# Residue replacements in an antibody Fv modelled against hydrolase TatD

The target is the hydrolase TatD from Cyanobacteriota.

Target sequence: MVALVDTHVHVNFPELATDLAAVRQRWQAQGVIRLVHSCVTPDEFGTLQAIAERCPEVAIAVGLHPLSTAGFWQAAVGDRIAELAQSDRRVVAIGETGLDFYKATNQEEQIAAFTRQIEIAQALDLPLIVH

Starting Fv (heavy chain H: and light chain L:, each numbered sequentially): VH: DVQLQESGPSLVKPSQTLSLTCSVTGDSVSSGIWSWIRKFPGNRLEYMGYVSSRGKTDYNPSLKSRISITRDTSKNQYYLDLNSVTTEDTATYYCANFLLEYWGQGTLVTVSA VL: DIVLTQSPATLSVTPGNSVSLSCRASQSIYDGLHWYQQKSHESPRLLIKYASTRESGIPSRFRGRGRGTRFRLSINSVETEDFGMYFCQQHNTFLLTFGGGTKLEIK

Predicted starting complex, target first:
Amino acid sequence: MVALVDTHVHVNFPELATDLAAVRQRWQAQGVIRLVHSCVTPDEFGTLQAIAERCPEVAIAVGLHPLSTAGFWQAAVGDRIAELAQSDRRVVAIGETGLDFYKATNQEEQIAAFTRQIEIAQALDLPLIVH
Amino acid sequence: DVQLQESGPSLVKPSQTLSLTCSVTGDSVSSGIWSWIRKFPGNRLEYMGYVSSRGKTDYNPSLKSRISITRDTSKNQYYLDLNSVTTEDTATYYCANFLLEYWGQGTLVTVSA
Amino acid sequence: DIVLTQSPATLSVTPGNSVSLSCRASQSIYDGLHWYQQKSHESPRLLIKYASTRESGIPSRFRGRGRGTRFRLSINSVETEDFGMYFCQQHNTFLLTFGGGTKLEIK
């Protein structure tokens, strides 16, 4: 049997909150034996922890998506990402992070957030999940 | 409650290696990022570098050829080695966590012939 | 490296009066500026994190403000226990750097 690892899953919070067993059954039926759920913002971390507690095949990436940086990025957000990544062994990556300048007006903010997440990943010796 | 304590010699001769230990209680060295900072006699503070939960390091470029930060997770300690010291390295040395919220008491190291 | 410039180098004040200390960053550090107090023979004590958030147990007479490149620490009605050194520190970008300090001393 070919084992699959899915490293680029975006969380669908409404479906996961109400139908986790159904969602899990679908990825198990597809042969997925491990997957990494990425945060779009660090506020989603607690939800991903709850999912990983119920589904041992789930690992977590914590980060701030480039499209979620506008008006959100501060140095405190970066430190929170680092703290959350250290708080749980199931965090295997920093992300989803990166740059998305298509129609963006906050390019400097995106670069600052991405640069800081790279520094955190280096400090924690974790890979990045890049947008 | 996290506590950090520096230990090591208070006097080091020029050209020798300065070696210090930080003992950590209330947290695990294996689960955090741990720093060394020093304060010179003119009240100038200098960040020296860190060692991460997985042993990764990054150093102040001004020290990069002379500095080594290591750890021993079985003793819950991490270490500073600074090679080829001069009198310019006379300072109070502190260990601290990554966010610099918890600091050791500090240990004065004098470099003198 | 991000350079933090503190001013003034020394402030002399009579207890009960209020003071303001400045820290200027060489480039934007957003809210990533922190304030420490260090008294003689003690370790630095975190007062204010992220420009304006008081650390737990810090008296309300300490207030921080600023964002970007210009930051201030205010101490309303200075008490005798407040004399000592004050440092700003940035954690927005590695390498972490400190300001040169302001000495608060009795007038």

All structures, and the effect of every sequence change, come from computational prediction rather than measurement.

## 1. L:Ile29Thr/L:Asp31Asn

The starting design is the first reference. Its L:Ile29 grazes target Ala75, while L:Asp31 rests against target Gln74 and hydrogen-bonds to the Ala75 backbone. Replacing them with threonine and asparagine is computed to be strongly unfavorable. The variant has no reliable binding pose. Asparagine may accept the backbone hydrogen bond less well, but either replacement could be responsible.

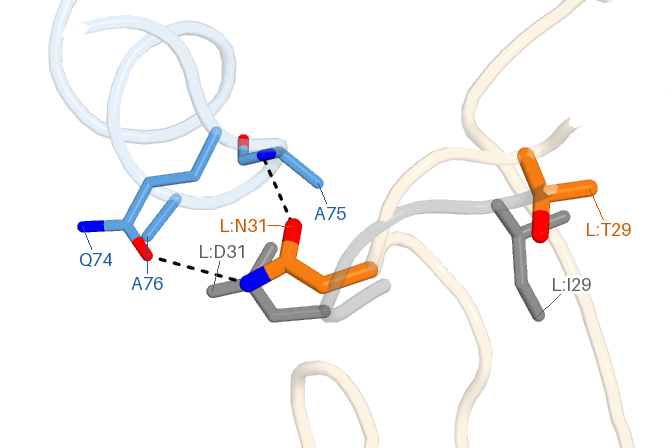
L:Ile29Thr/L:Asp31Asn near target Gln74, Ala75 and Ala76, with old side chains gray, new ones orange and target residues blue. The close-ups each come from a single predicted structure, whose polar contacts are dashed; the discussion ignores those that don't recur across predictions.

## 2. L:Asn92Gln

This step lengthens L:Asn92, which lightly touches target Ala75, Arg116 and Glu119, by one methylene. Predicted affinity is much lower. The Fv cannot be placed with confidence, and the sparse original contacts do not explain so large an effect.

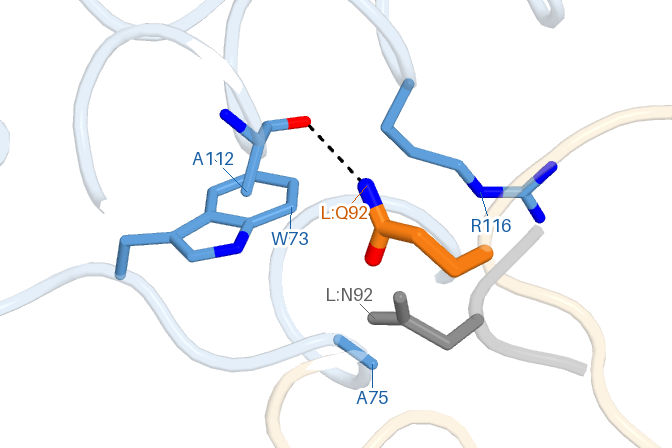
L:Asn92Gln with target Trp73, Ala75, Ala112 and Arg116.

## 3. L:Asp31Gly

Glycine removes the side chain that meets target Gln74 and bonds to the Ala75 backbone. The variant is expected to be a far weaker binder. No dependable pose emerges, which suggests that the carboxylate anchors CDR-L1, although glycine could also loosen the loop.

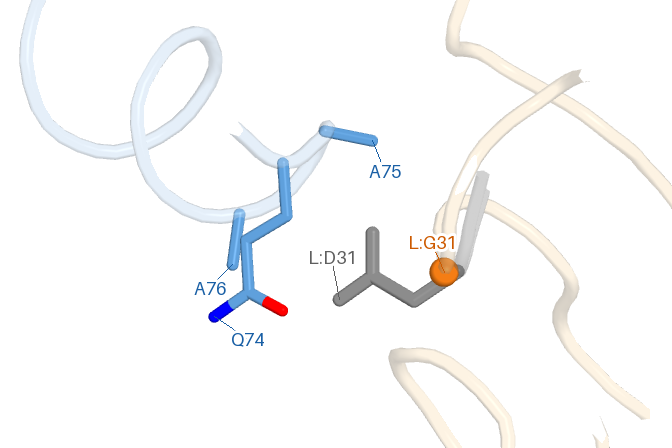
L:Asp31Gly beside target Gln74, Ala75 and Ala76.

## 4. H:Tyr50His/L:Tyr50Trp

Two tyrosines become other aromatics. H:Tyr50 lies against target Ala123, while L:Tyr50 covers target Ala75, Ala76 and Asp79 and hydrogen-bonds to that aspartate. The pair is predicted to destabilize the complex severely, leaving its geometry uncertain. Histidine offers less packing surface, and the bulkier tryptophan lacks the hydroxyl that suits Asp79, so both may contribute.

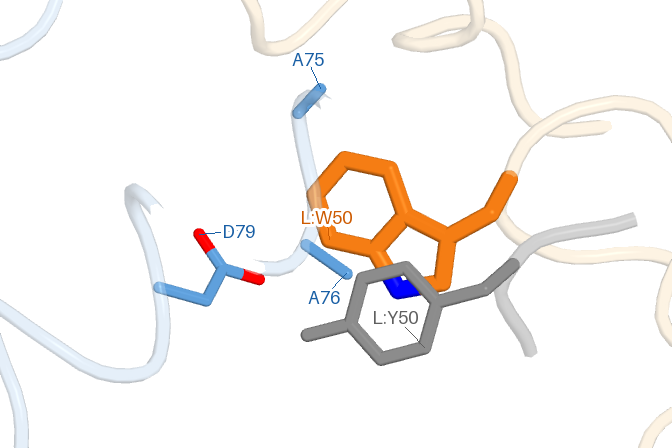
L:Tyr50Trp with target Ala75, Ala76 and Asp79.

## 5. L:Gly32Asp/L:Asn92Phe

Larger residues replace L:Gly32, which brushes target Ala75, and L:Asn92, which loosely borders target Ala75, Arg116 and Glu119. Predicted affinity is far lower than for the reference. The new contacts cannot be assigned. Crowding is a plausible cause, as is repulsion between the added carboxylate and target Asp79.

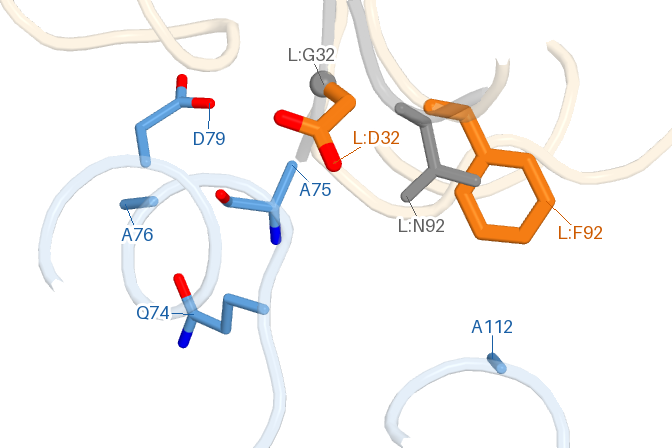
L:Gly32Asp/L:Asn92Phe overlaid on the reference pose, with target Gln74, Ala75, Ala76, Asp79 and Ala112.

## 6. L:Tyr30Arg

Arginine takes the place of a ring that sits against target Trp73 and Ala112. This replacement is computed to be highly unfavorable, and it yields no trustworthy pose. A long cationic side chain apparently suits the site poorly, even with target Glu108 and Glu109 nearby, but the contacts do not establish why.

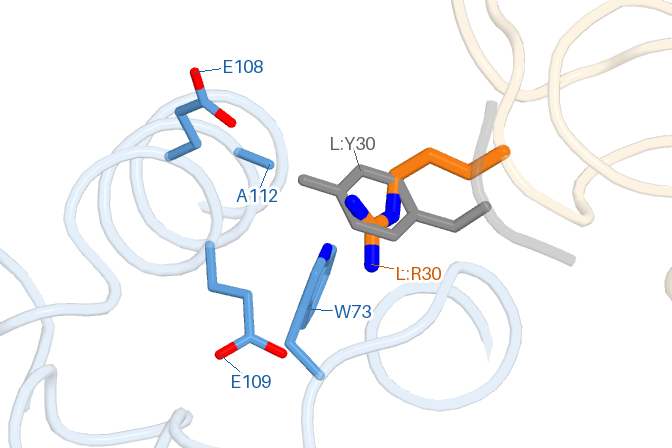
L:Tyr30Arg among target Trp73, Glu108, Glu109 and Ala112.

## 7. H:Ile33Thr/H:Ser52Met

In the reference, H:Ile33 packs against target Gln86 and Leu124, and H:Ser52 hydrogen-bonds to the backbone of target Ala123. With threonine and methionine there, the Fv is expected to be a much weaker binder. Its placement is unresolved. Threonine may cover Leu124 less well, or methionine may be too large for the space beside Ala123.

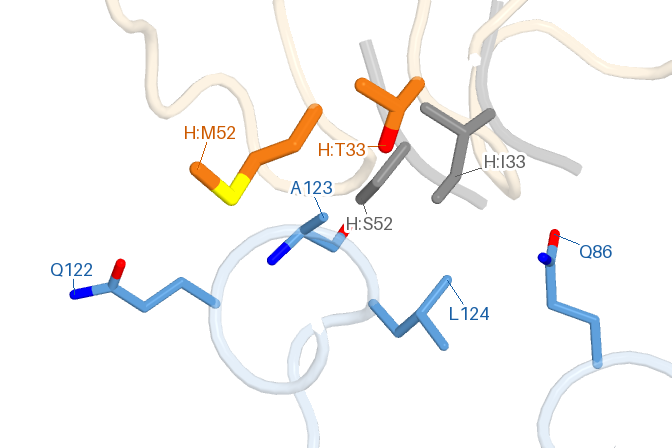
H:Ile33Thr/H:Ser52Met with target Gln86, Gln122, Ala123 and Leu124.

## 8. H:Arg54Tyr/L:Tyr50Val

H:Arg54 lies along target Asp125 and Leu126 and bonds to the Asp125 backbone, while L:Tyr50 engages target Ala75, Ala76 and Asp79. Exchanging them for tyrosine and valine is predicted to destabilize the complex greatly. No clear binding mode remains. Each replacement probably disrupts both packing and a hydrogen bond, though their effects cannot be separated.

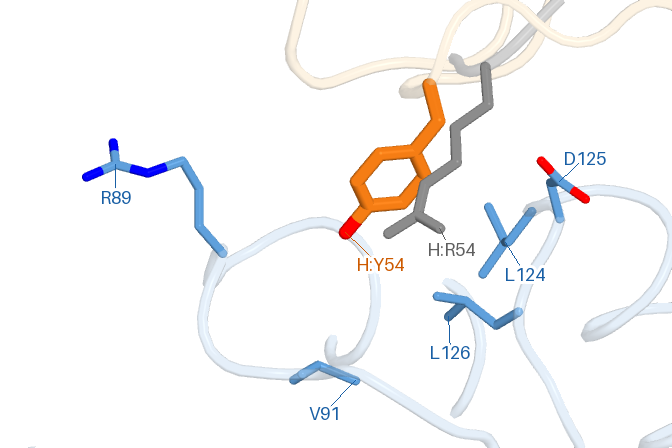
H:Arg54Tyr near target Arg89, Val91, Leu124, Asp125 and Leu126.

## 9. H:Lys56Tyr

Tyrosine replaces a lysine that only skims target Gln122, Ala123 and Asp125. Predicted affinity is essentially unchanged, and the reference is retained. The ring settles against Gln122, while H:Ile33 gains contact with Ala123 and L:Tyr30 with target Glu109. Extra packing at this apparently tolerant position seems to add little.

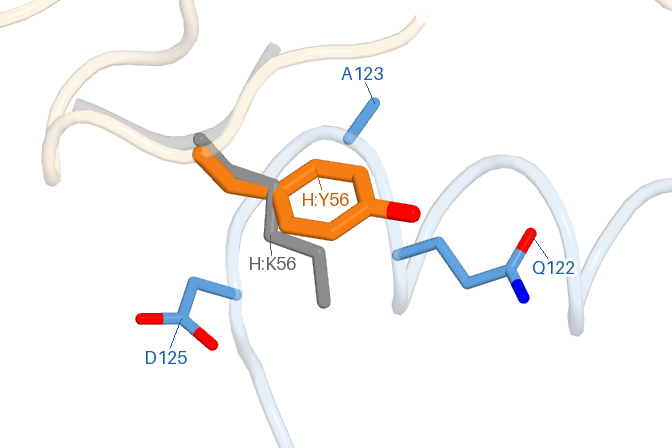
H:Lys56Tyr with target Gln122, Ala123 and Asp125.

## 10. H:Lys56Thr/L:Ile29Leu

The same loosely engaged lysine becomes threonine, and L:Ile29, in marginal contact with target Ala75, becomes leucine. The combination is computed to be about neutral and is not kept. H:Thr56 just reaches target Asp125, and L:Leu29 has no persistent partner. Elsewhere, L:Tyr30 picks up target Glu108 and Glu109, and the L:His91 backbone bonds to target Arg116. Neither original side chain appears essential.

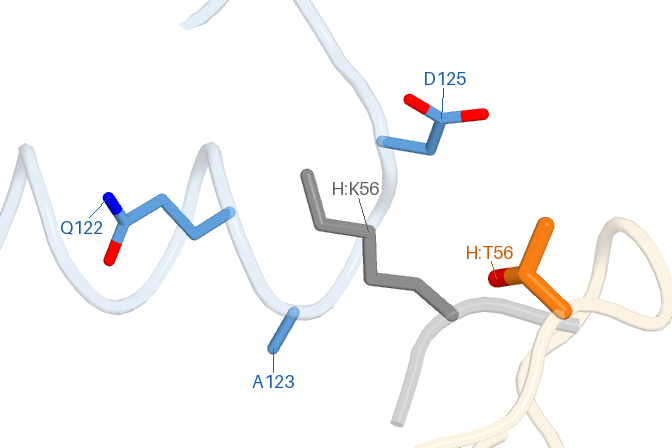
H:Lys56Thr beside target Gln122, Ala123 and Asp125.

## 11. H:Gly32Asp/H:Arg54Tyr

Aspartate replaces H:Gly32, which grazes target Gln86, and tyrosine again replaces the arginine lying on target Asp125 and Leu126. Predicted affinity is sharply lower, with no credible pose. Both variants carrying H:Arg54Tyr fare badly, which hints that the arginine matters. Neither isolates it, however, and losing the glycine could distort CDR-H1.

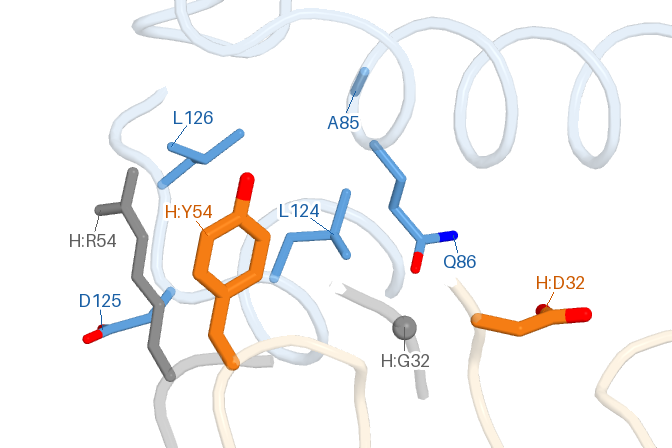
H:Gly32Asp/H:Arg54Tyr with target Ala85, Gln86, Leu124, Asp125 and Leu126.

## 12. H:Ser52Ala

Alanine removes the hydroxyl that bonds to the backbone of target Ala123. The replacement is computed to be favorable, and the variant becomes the reference. H:Ala52 touches Ala123 only lightly. The H:Gly32 backbone now bonds to target Gln86, H:Ile33 loses its contact with that residue, and L:Tyr30 reaches target Glu109. The serine's bond may not have repaid the cost of desolvating its hydroxyl, and a small nonpolar group may let the Fv settle better.

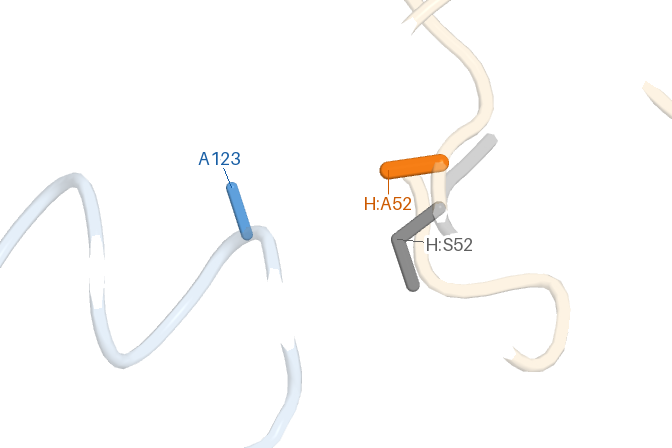
H:Ser52Ala next to target Ala123.

## 13. L:Tyr30Asp/L:Thr53Glu

Acidic residues replace L:Tyr30, now against target Trp73, Glu109 and Ala112, and L:Thr53, which has no consistent target contact. The variant is expected to be a stronger binder, and both replacements join the reference.

L:Asp30 hydrogen-bonds to Trp73, presumably through the indole NH, while L:Glu53 stays unengaged. H:Gly32 now bonds backbone to backbone with target Gln86, and H:Ile33 regains its packing there. H:Tyr50 trades packing against target Ala123 for a bond to its backbone, and L:Asp31 no longer rests on target Gln74. The Trp73 bond is a plausible source of the gain, but a contribution from L:Glu53 cannot be excluded.

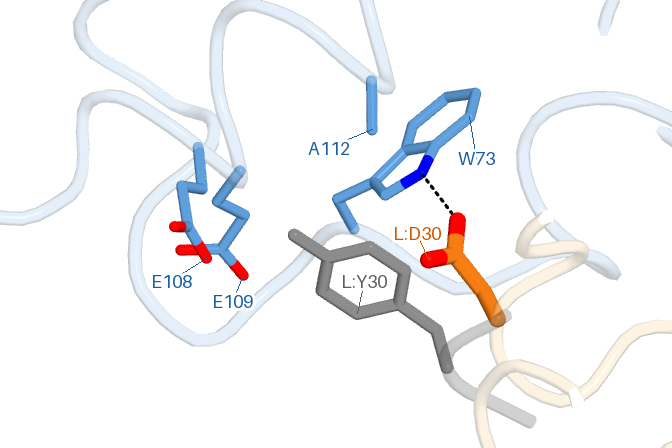
L:Tyr30Asp with target Trp73, Glu108, Glu109 and Ala112.

## 14. H:Gly32Asn/L:His91Tyr

H:Gly32 shares a backbone hydrogen bond with target Gln86. L:His91 bonds to target Asp79 and, through its own backbone, to target Arg116. Introducing asparagine and tyrosine is predicted to destabilize the complex substantially, and no well-defined pose results. The heavy-chain loop may need glycine to approach Gln86, or the larger ring may fit poorly near Asp79.

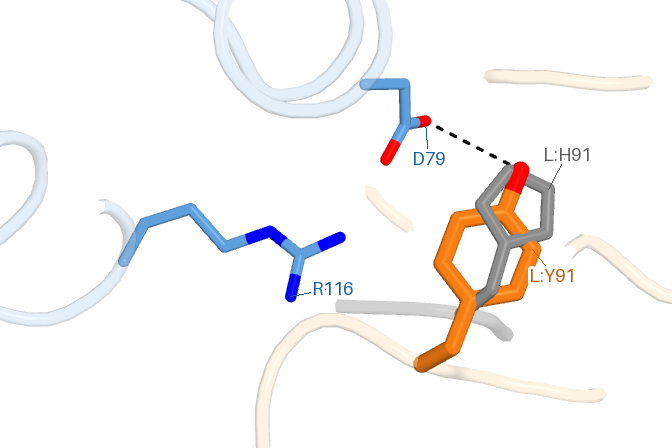
L:His91Tyr with target Asp79 and Arg116.

## 15. L:Gly32Ala/L:His91Arg

A methyl group is added to L:Gly32, which brushes target Ala75, and arginine replaces the histidine bonded to target Asp79 and Arg116. Predicted affinity is higher, and both replacements are kept. L:Arg91 forms a salt bridge with Asp79 and preserves the backbone bond to Arg116. H:Phe98 gains packing against Asp79, while L:Ala32 still only brushes Ala75. Charge pairing is the likeliest explanation, although the arginine is not tested alone.

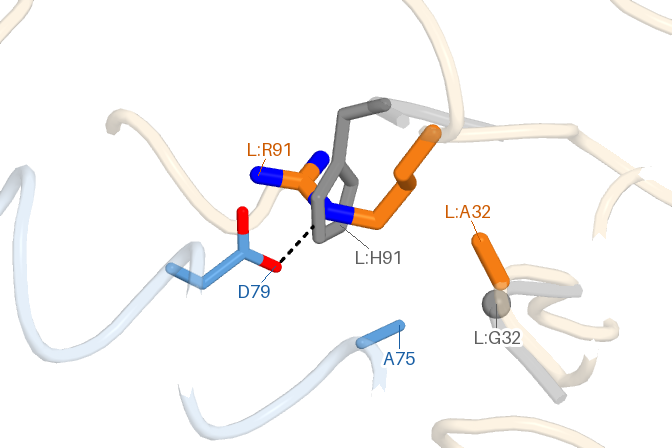
L:Gly32Ala/L:His91Arg with target Ala75 and Asp79.

## The resulting design and what the target favors

The best design comes from step 15 and carries H:Ser52Ala/L:Tyr30Asp/L:Gly32Ala/L:Thr53Glu/L:His91Arg. Its interface is modelled with confidence, and its predicted affinity is far higher than that of the starting Fv.

Final sequence: VH: DVQLQESGPSLVKPSQTLSLTCSVTGDSVSSGIWSWIRKFPGNRLEYMGYVASRGKTDYNPSLKSRISITRDTSKNQYYLDLNSVTTEDTATYYCANFLLEYWGQGTLVTVSA VL: DIVLTQSPATLSVTPGNSVSLSCRASQSIDDALHWYQQKSHESPRLLIKYASERESGIPSRFRGRGRGTRFRLSINSVETEDFGMYFCQQRNTFLLTFGGGTKLEIK

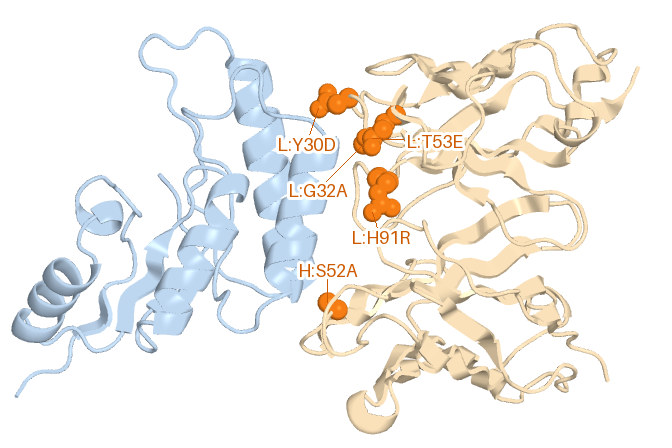
The whole final complex, with the target pale blue, the binder pale orange and side chains that differ from the start as orange spheres.

Around target Asp79, the predictions favor a cation at L:91 and a hydrogen-bonding tyrosine at L:50, with hydrophobic H:Phe98 and H:Leu99 covering Asp79 and Glu83. Aspartates at L:30 and L:31 supply short acceptors for target Trp73 and the Ala75 backbone. Target Arg116 is held by the backbones of L:Arg91 and L:Asn92 and by the ring of L:Phe94, which also covers target Ile120 and Ala123.

On the heavy-chain side, the favored model surrounds target Gln86 with H:Gly32, polar H:Ser53 and nonpolar H:Ile33, which also reaches target Leu124. Beside target Ala123 it places the hydrogen-bonding H:Tyr50 and a small nonpolar residue at H:52. H:Arg54 provides a long donor that now bonds to the backbones of target Ala85 and Val91. H:Lys56 ends up against target Ala123, Leu124 and Asp125, although tyrosine and threonine are tolerated there in the starting design.

The predictions argue most directly against arginine at L:30, glycine at L:31 and glutamine at L:92. Paired replacements also suggest avoiding changes to H:Gly32, H:Ile33, H:Arg54 or either chain's Tyr50, as well as bulk at H:52, aspartate at L:32 and tyrosine at L:91.